The antibody Fv in this run covered a mostly helical patch on the cell division protein ZapA from a Clostridiales bacterium. The patch was rich in arginine, with acidic, polar and hydrophobic side chains mixed in, and a strand added another arginine at its edge. Nothing was tested at the bench: the structures and all the changes in binding came from computation.

Target sequence: MLCAAGQSSGPRLFWRQQLLTGRFQLDKQKTAVRVAGREYTLVSADDPDHIRRVAQYVDRKILEAKASMRLSSAQAPVLAAINLADELIKAQDENSRLRREITALREALNTKA

Starting Fv: VH: EVQLVESGGGLVQPGKSLKLSCEASGFTFSRYEMHWVRQAPGRGLESVAYINPNGDETKYADAVKGRFTVSRDNAKNLLFLQMNILKSEDTAMYYCARDDFGDWYWGQGTMVTVSS VL: DIQMTQSPSSLPASLGDRVTINCQASQDIGSFFNWYQQKPGKAPKLLIYYADHLKDGVPSRFSGSGSGRDSSFTISSLESEDIGSYYCQQTLIYPATFGPGTKLEIK

Structure prediction before any mutation:
Amino acid sequence: MLCAAGQSSGPRLFWRQQLLTGRFQLDKQKTAVRVAGREYTLVSADDPDHIRRVAQYVDRKILEAKASMRLSSAQAPVLAAINLADELIKAQDENSRLRREITALREALNTKA
Amino acid sequence: EVQLVESGGGLVQPGKSLKLSCEASGFTFSRYEMHWVRQAPGRGLESVAYINPNGDETKYADAVKGRFTVSRDNAKNLLFLQMNILKSEDTAMYYCARDDFGDWYWGQGTMVTVSS
Amino acid sequence: DIQMTQSPSSLPASLGDRVTINCQASQDIGSFFNWYQQKPGKAPKLLIYYADHLKDGVPSRFSGSGSGRDSSFTISSLESEDIGSYYCQQTLIYPATFGPGTKLEIK
């Protein structure tokens, strides 16, 4: 479910909801992708090549989980999503740590100048 | 443009060691998984080693485990393959390859000959 | 390890022919098939990745298809420069195993 949510003349977009008008999704494009053997049409303002690359990455993670852990077609996407979320959270934490370190180093450099 | 240049190949006797290098340019080297792949003369392609972007996860073909070590220096854009206890069956053209989610880019290769 | 097979191993063909090479994986690898052309003494050249994505600069007479355990590589009209060996590769799980190759020759 990409976007839904009973939208009328109210707010712009809710979870997956679209305002039915489509006016709040100006500049969005449709991109056909394959994931886990099925085709999907994704709507995004991002470059279609980026969207295809994202879909390929997800497809790889699902199939890796299926092949390596012998998971069912229903289980593999869930494990893939958990693994992707784990990688994302760890990357965000490291990014935050590095940003603080950069700020501290910049402040130390300015104090010595 | 993406460029990968292998070096360090040559003629070496069995039991000896050799270190291969691969110099990368035209892309952000530290973001990509890298592979070493070899091809014996007149034979097919065989994956030899894998290393993740940070260099802290490596994998090896069974035929080279314990003898070969892959490493990388992300500050210098260099990929390495340390080959110890070389055997005649290690004779091959050795390629480095950048793996961009299955979109592989290859170097030109460096030849390693292991012969008495 | 995922085993990759190819058929045929040798393929004599005439200029202008439509040729097809098949590749089979020992397990489901989705669309993670690559196809390479290799000329003697040269590095492999990636033509197709993700089963059907044509690399930039590769002539449109080359195409790929398939998913799951099977992929096909097609040259719509064979040209003299297409002589060489062709390899499939799976890129899902290390080791990224290769097929044994198909030697394409002009008869």

Binder residues are marked HC (heavy chain) or LC (light chain), and unmarked residues belong to ZapA. Numbering runs sequentially along each chain rather than following an antibody scheme.

In the starting model, HC Asp100 formed a salt bridge with Arg53, and HC Phe101 rested against Arg53 and Tyr57. LC Phe32 and LC Leu92 covered Arg60 and Leu63, while LC Ser31, LC Tyr50 and LC Asp52 gathered around Arg34 on the strand. Each design was made from the running best and compared with it, beginning with this Fv.

HC Glu33Leu + LC Tyr50His was expected to be a much weaker binder. No reliable pose emerged. LC Tyr50, in CDR-L2, had made backbone hydrogen bonds with Arg34, lain against Gln56 and hydrogen-bonded to Asp59, while HC Glu33 had only grazed Arg60. Either the shorter ring or the loss of an acid near arginine could have been responsible.

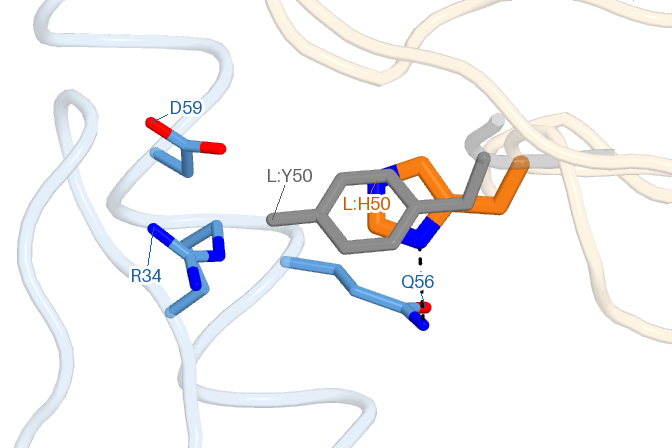
LC Tyr50His beside Arg34, Gln56 and Asp59, with the old side chain gray, the new one orange and target residues blue. In every panel, a dashed line is a polar contact in that particular model; the text follows the consensus of the predictions, so the two can differ.

The combination HC Glu33Tyr + HC Asp56Asn + LC Phe32Tyr was expected to hurt. HC Tyr33 gained a hydrogen bond to Tyr57, and HC position 56 stayed out of steady contact. LC Tyr32, in CDR-L1, still covered Arg60 and Leu63 and now hydrogen-bonded to the helix backbone at Gln56 and Arg60. LC Ile93 settled against Glu64 and Ala67. However, Arg34 lost its backbone bonds with LC Tyr50 and its salt bridge with LC Asp52, which may have outweighed the gains.

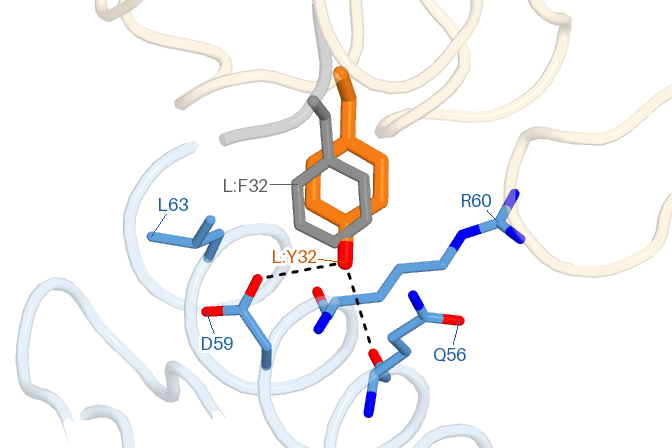
LC Phe32Tyr with Gln56, Asp59, Arg60 and Leu63.

With LC Phe32Lys, the Fv was expected to bind far more weakly. The phenyl ring had lain across Asp59, Arg60 and Leu63, and the lysine variant could not be placed with confidence. A flexible, positive side chain was probably a poor cover for leucine and a poor neighbor for arginine, even with an aspartate nearby.

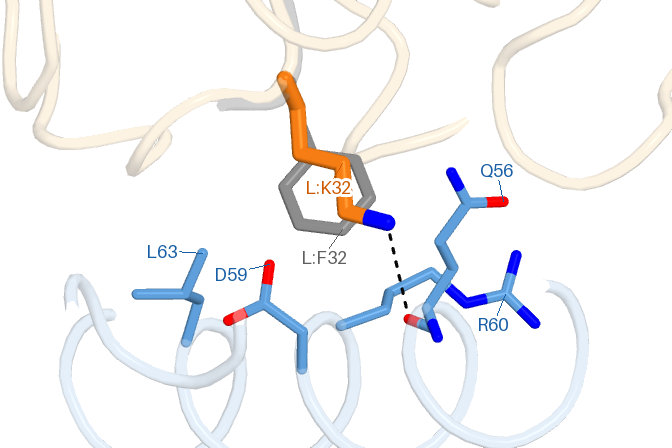
LC Phe32Lys with Gln56, Asp59, Arg60 and Leu63.

LC Tyr50Ser was expected to hurt badly. It too left the pose uncertain. Serine kept a hydroxyl, but presumably could neither reach Asp59 nor replace the ring against Gln56.

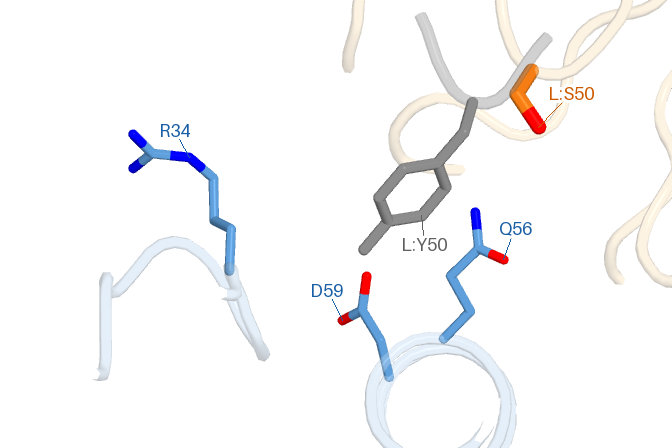
LC Tyr50Ser with Arg34, Gln56 and Asp59.

Pairing LC Ile29Tyr + LC Ser31Glu in CDR-L1 gave what was expected to be a weaker binder. LC Tyr29 merely brushed Leu63, as the isoleucine had. LC Glu31 turned the serine's hydrogen bond with Arg34 into a salt bridge, and LC Tyr94 gained a hydrogen bond to Arg60. But the new carboxylate also sat close to Asp59, and LC Tyr50 lost a backbone bond to Arg34. Repulsion and a disturbed strand contact may have cost more than the salt bridge returned.

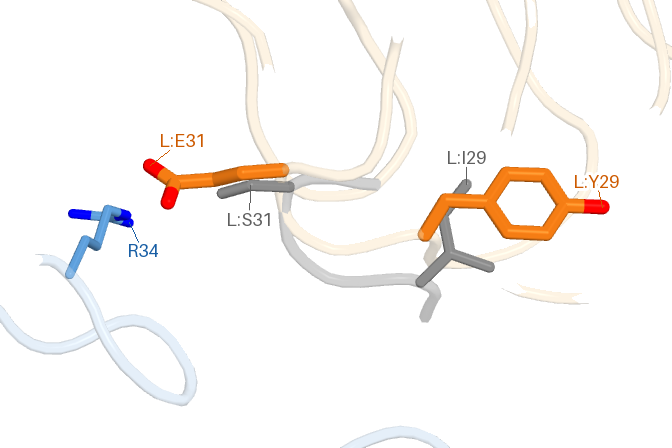
LC Ser31Glu and LC Ile29Tyr, with Arg34.

On its own, LC Phe32Tyr was expected to hurt severely. The ring's packing on Asp59, Arg60 and Leu63 gave way to an unsettled pose. The added hydroxyl may have been hard to fit so close to the helix. It had found backbone partners when accompanied by HC mutations, but that design had also lost ground.

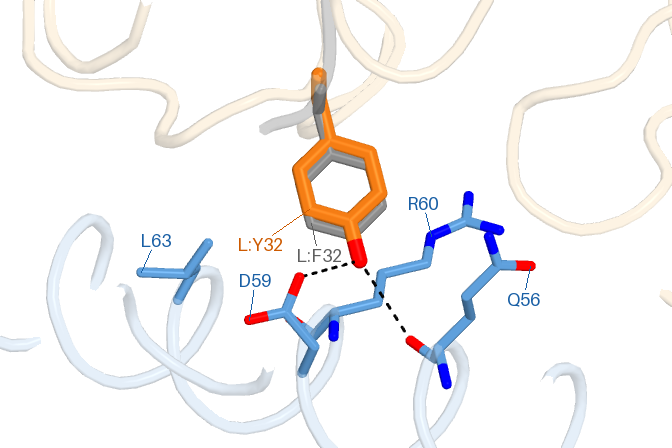
LC Phe32Tyr, as a single mutation, with Gln56, Asp59, Arg60 and Leu63.

For LC Ser31Tyr + LC Thr91Val + LC Leu92Phe, the expectation was a far weaker binder. Before, LC Ser31 had hydrogen-bonded to Arg34, while in CDR-L3, LC Thr91 had skimmed Arg60 and LC Leu92 had covered Arg60 and Leu63. The new rings might have crowded the interface, but without a trustworthy pose no single mutation could be blamed.

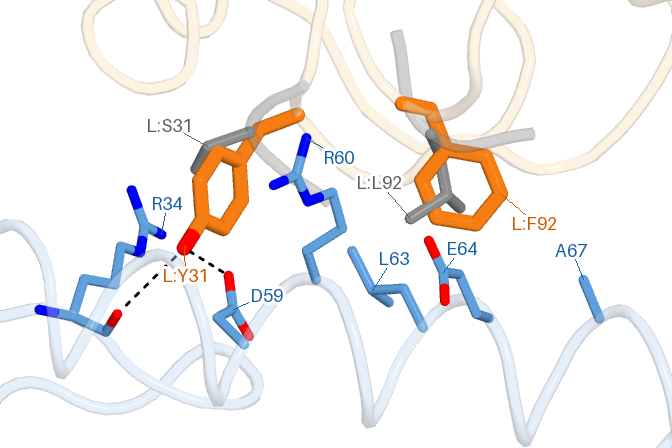
LC Leu92Phe and LC Ser31Tyr, with Arg34, Asp59, Arg60, Leu63, Glu64 and Ala67.

HC Glu57Thr + LC Ile93Leu was expected to help, and became the running best. HC position 57, in CDR-H2, made no steady contact before or after. LC Leu93 lightly touched Glu64 as well as the Ala67 that isoleucine had reached, and LC Tyr50 now also packed against Arg34. These small shifts did not clearly explain the gain or show which mutation produced it.

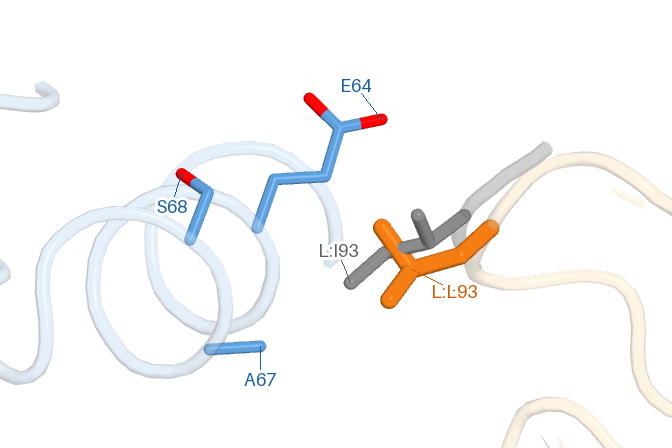
LC Ile93Leu with Glu64, Ala67 and Ser68.

Adding HC Asp100Glu + LC Tyr50His + LC Leu92Phe was expected to yield a weaker binder. HC Glu100 kept the salt bridge to Arg53, and LC Phe92 lay on Leu63 and Glu64 with a backbone hydrogen bond to Arg60. LC His50 still bonded to Asp59 but lacked the tyrosine's backbone bonds with Arg34. LC Ser31 also let go of Arg34, and LC His53 traded its hydrogen bond with Gln56 for packing on Arg52. Histidine could thus occupy the tyrosine's site, though the loosened hold on the strand was a plausible cost.

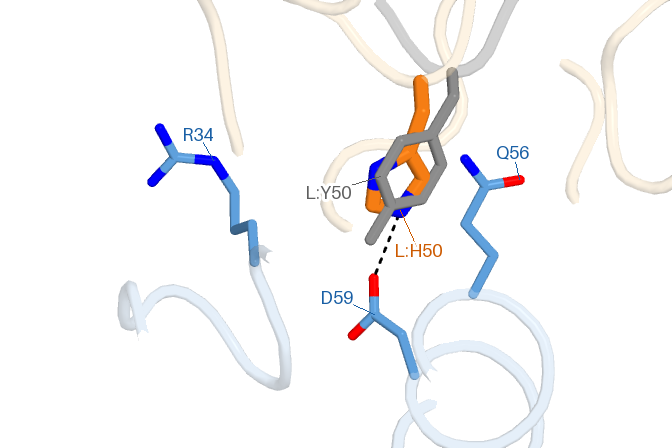
LC Tyr50His with Arg34, Gln56 and Asp59.

LC Phe32Asn + LC Tyr50Thr was expected to hurt greatly. The model found no dependable way to dock it. The rings that had spanned the surface from Arg34 to Leu63 were both replaced by small polar groups, which probably left too little to pack with.

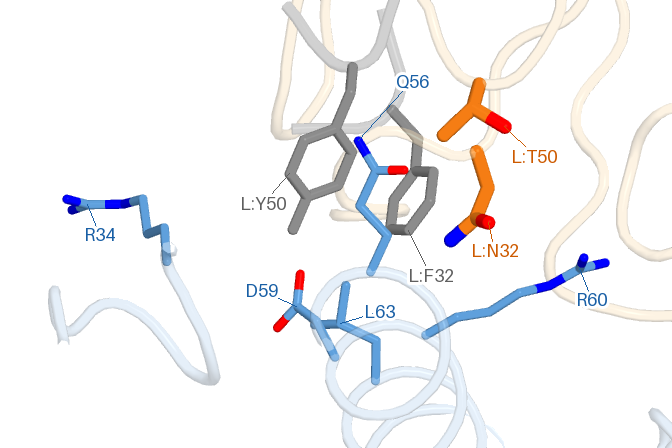
LC Phe32Asn and LC Tyr50Thr, with Arg34, Gln56, Asp59, Arg60 and Leu63.

HC Phe101Ile, in CDR-H3, was expected to make a stronger binder and was carried forward. The phenylalanine had leaned on Arg53 and Tyr57, whereas the isoleucine sat against Gln56 and Tyr57. A compact, branched side chain may have nestled against the helix more easily while keeping the hydrophobic contact with the tyrosine.

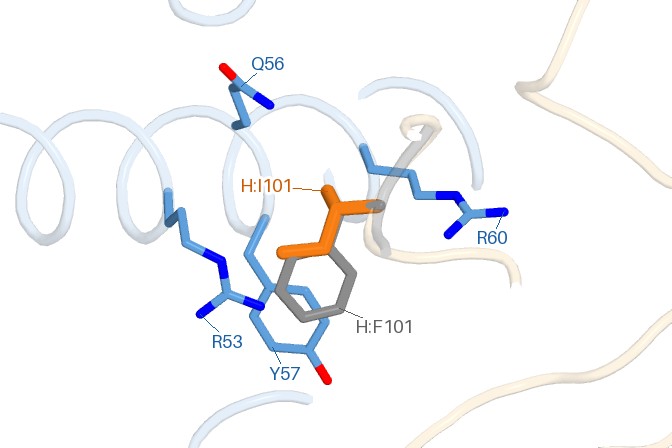
HC Phe101Ile with Arg53, Gln56, Tyr57 and Arg60.

The CDR-L2 mutation LC Asp52Gly was expected to hurt. The salt bridge to Arg34 disappeared, and glycine offered no lasting contact in its place. LC Ser31 also lost its hydrogen bond to Arg34, and LC Tyr50 lost its packing and a backbone bond there. The aspartate seemed to hold the arginine where its other partners could reach it.

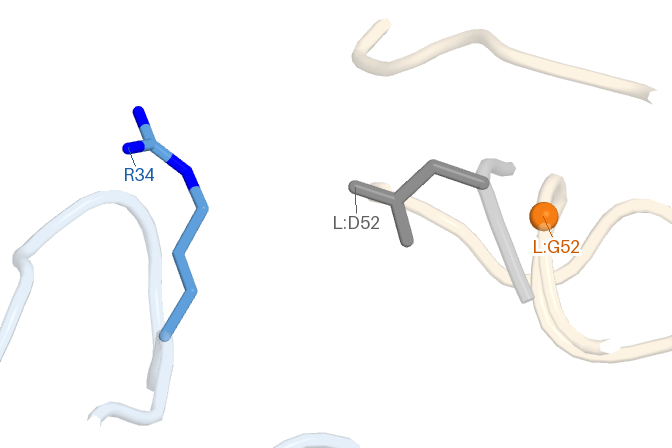
LC Asp52Gly with Arg34.

LC His53Phe was expected to make little difference, and was not kept. A hydrogen bond to Gln56 was exchanged for packing against Arg52, apparently an even trade.

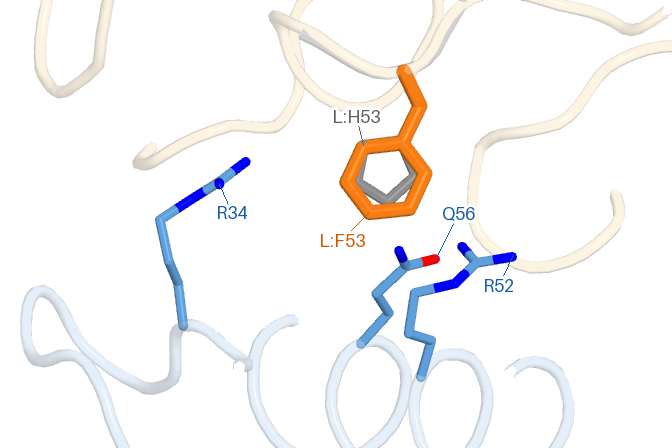
LC His53Phe with Arg34, Arg52 and Gln56.

With LC Thr91Ser, predicted binding was essentially unchanged, so the running best stayed as it was. By now this residue hydrogen-bonded to Arg60 through its backbone, which serine did just as well without the methyl group.

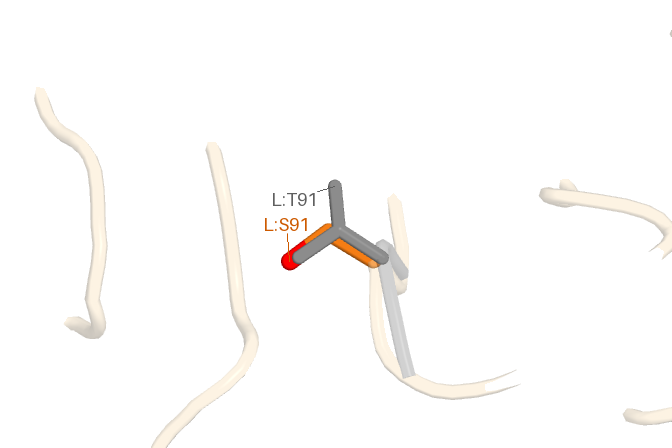
LC Thr91Ser, with no target residue near enough to be drawn.

HC Asp103Glu + LC His53Arg + LC Thr91Ser was expected to be a stronger binder and took over as the running best. HC position 103 had no steady contact with either acid, and LC Ser91 kept the backbone bond to Arg60. LC Arg53 retained the hydrogen bond to Gln56 while also packing on Arg52, combining what histidine and phenylalanine had each offered, though it brought positive charge near Arg34. That was a plausible source of the gain, since the serine alone had been neutral, but the arginine was never tried separately.

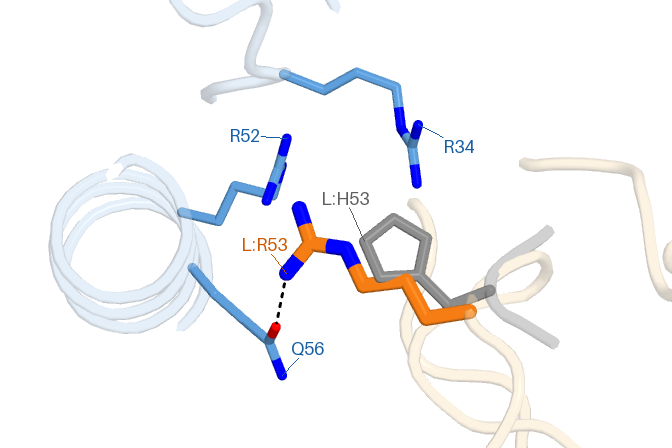
LC His53Arg with Arg34, Arg52 and Gln56.

HC Ile101Pro + HC Gly102Glu + LC Ser91Lys was expected to hurt a great deal. In the running best, HC Ile101 had packed on Arg53, Gln56 and Tyr57 and made a backbone hydrogen bond to Gln56, which proline only grazed. HC Glu102, replacing a glycine that had brushed Arg60, formed a salt bridge with Arg53, but HC Asp100 lost its own. LC Lys91 kept the backbone bond to Arg60, yet the salt bridges that HC Glu33 and HC Asp99 had by then formed with Arg60 were gone. Proline and the loss of glycine may have reshaped CDR-H3, and the lysine may have competed for those acids.

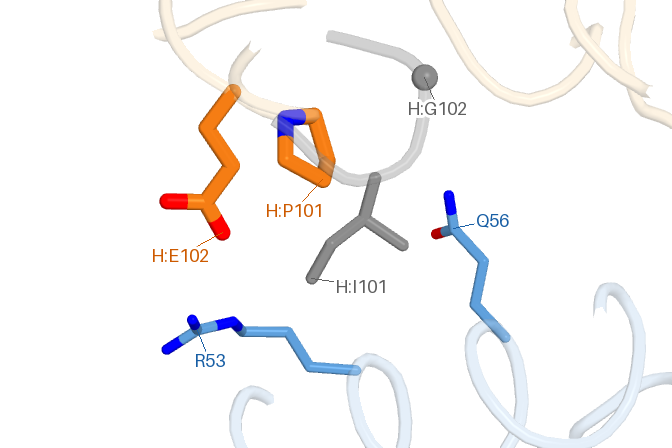
HC Ile101Pro and HC Gly102Glu with Arg53 and Gln56, the old binder laid onto the new pose.

The best design overall carried HC Glu57Thr + HC Phe101Ile + HC Asp103Glu + LC His53Arg + LC Thr91Ser + LC Ile93Leu. It was expected to be a much stronger binder than the starting Fv, and its interface was modelled with confidence.

Final Fv: VH: EVQLVESGGGLVQPGKSLKLSCEASGFTFSRYEMHWVRQAPGRGLESVAYINPNGDTTKYADAVKGRFTVSRDNAKNLLFLQMNILKSEDTAMYYCARDDIGEWYWGQGTMVTVSS VL: DIQMTQSPSSLPASLGDRVTINCQASQDIGSFFNWYQQKPGKAPKLLIYYADRLKDGVPSRFSGSGSGRDSSFTISSLESEDIGSYYCQQSLLYPATFGPGTKLEIK

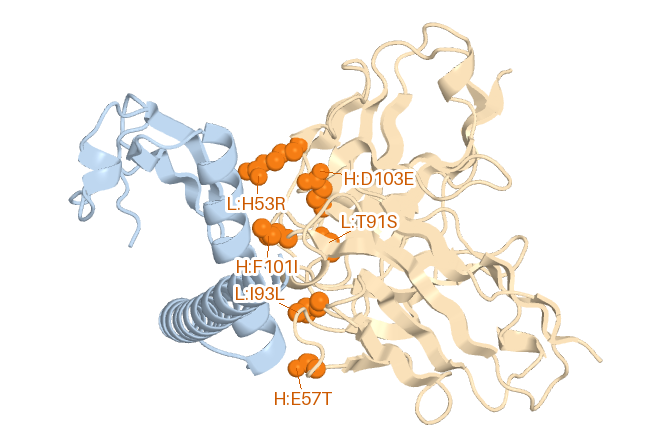
The whole final complex, with ZapA pale blue, the Fv pale orange and side chains that differ from the start as orange spheres.

Taken together, the predictions favored acids facing the target's arginines: LC Asp52 at Arg34, HC Asp100 at Arg53, and HC Glu33 and HC Asp99 at Arg60. They favored phenylalanine at LC 32 over Arg60 and Leu63, and tyrosine at LC 50 bridging strand and helix, with a small, neutral hydrogen-bonding residue at LC 31. A branched hydrophobe suited HC 101 against Gln56 and Tyr57, and the best design had leucines at LC 92 and LC 93 along the helix from Arg60 to Ala67. There was more latitude at LC 53, where arginine reached both Arg52 and Gln56, and at LC 91, which took serine or threonine. The changes to avoid were shrinking either LC ring, adding polarity at LC 32 and, less certainly, placing an acid beside Asp59 or a proline in CDR-H3. New contacts did not pay off in any design that loosened the hydrogen bonds and salt bridge around Arg34.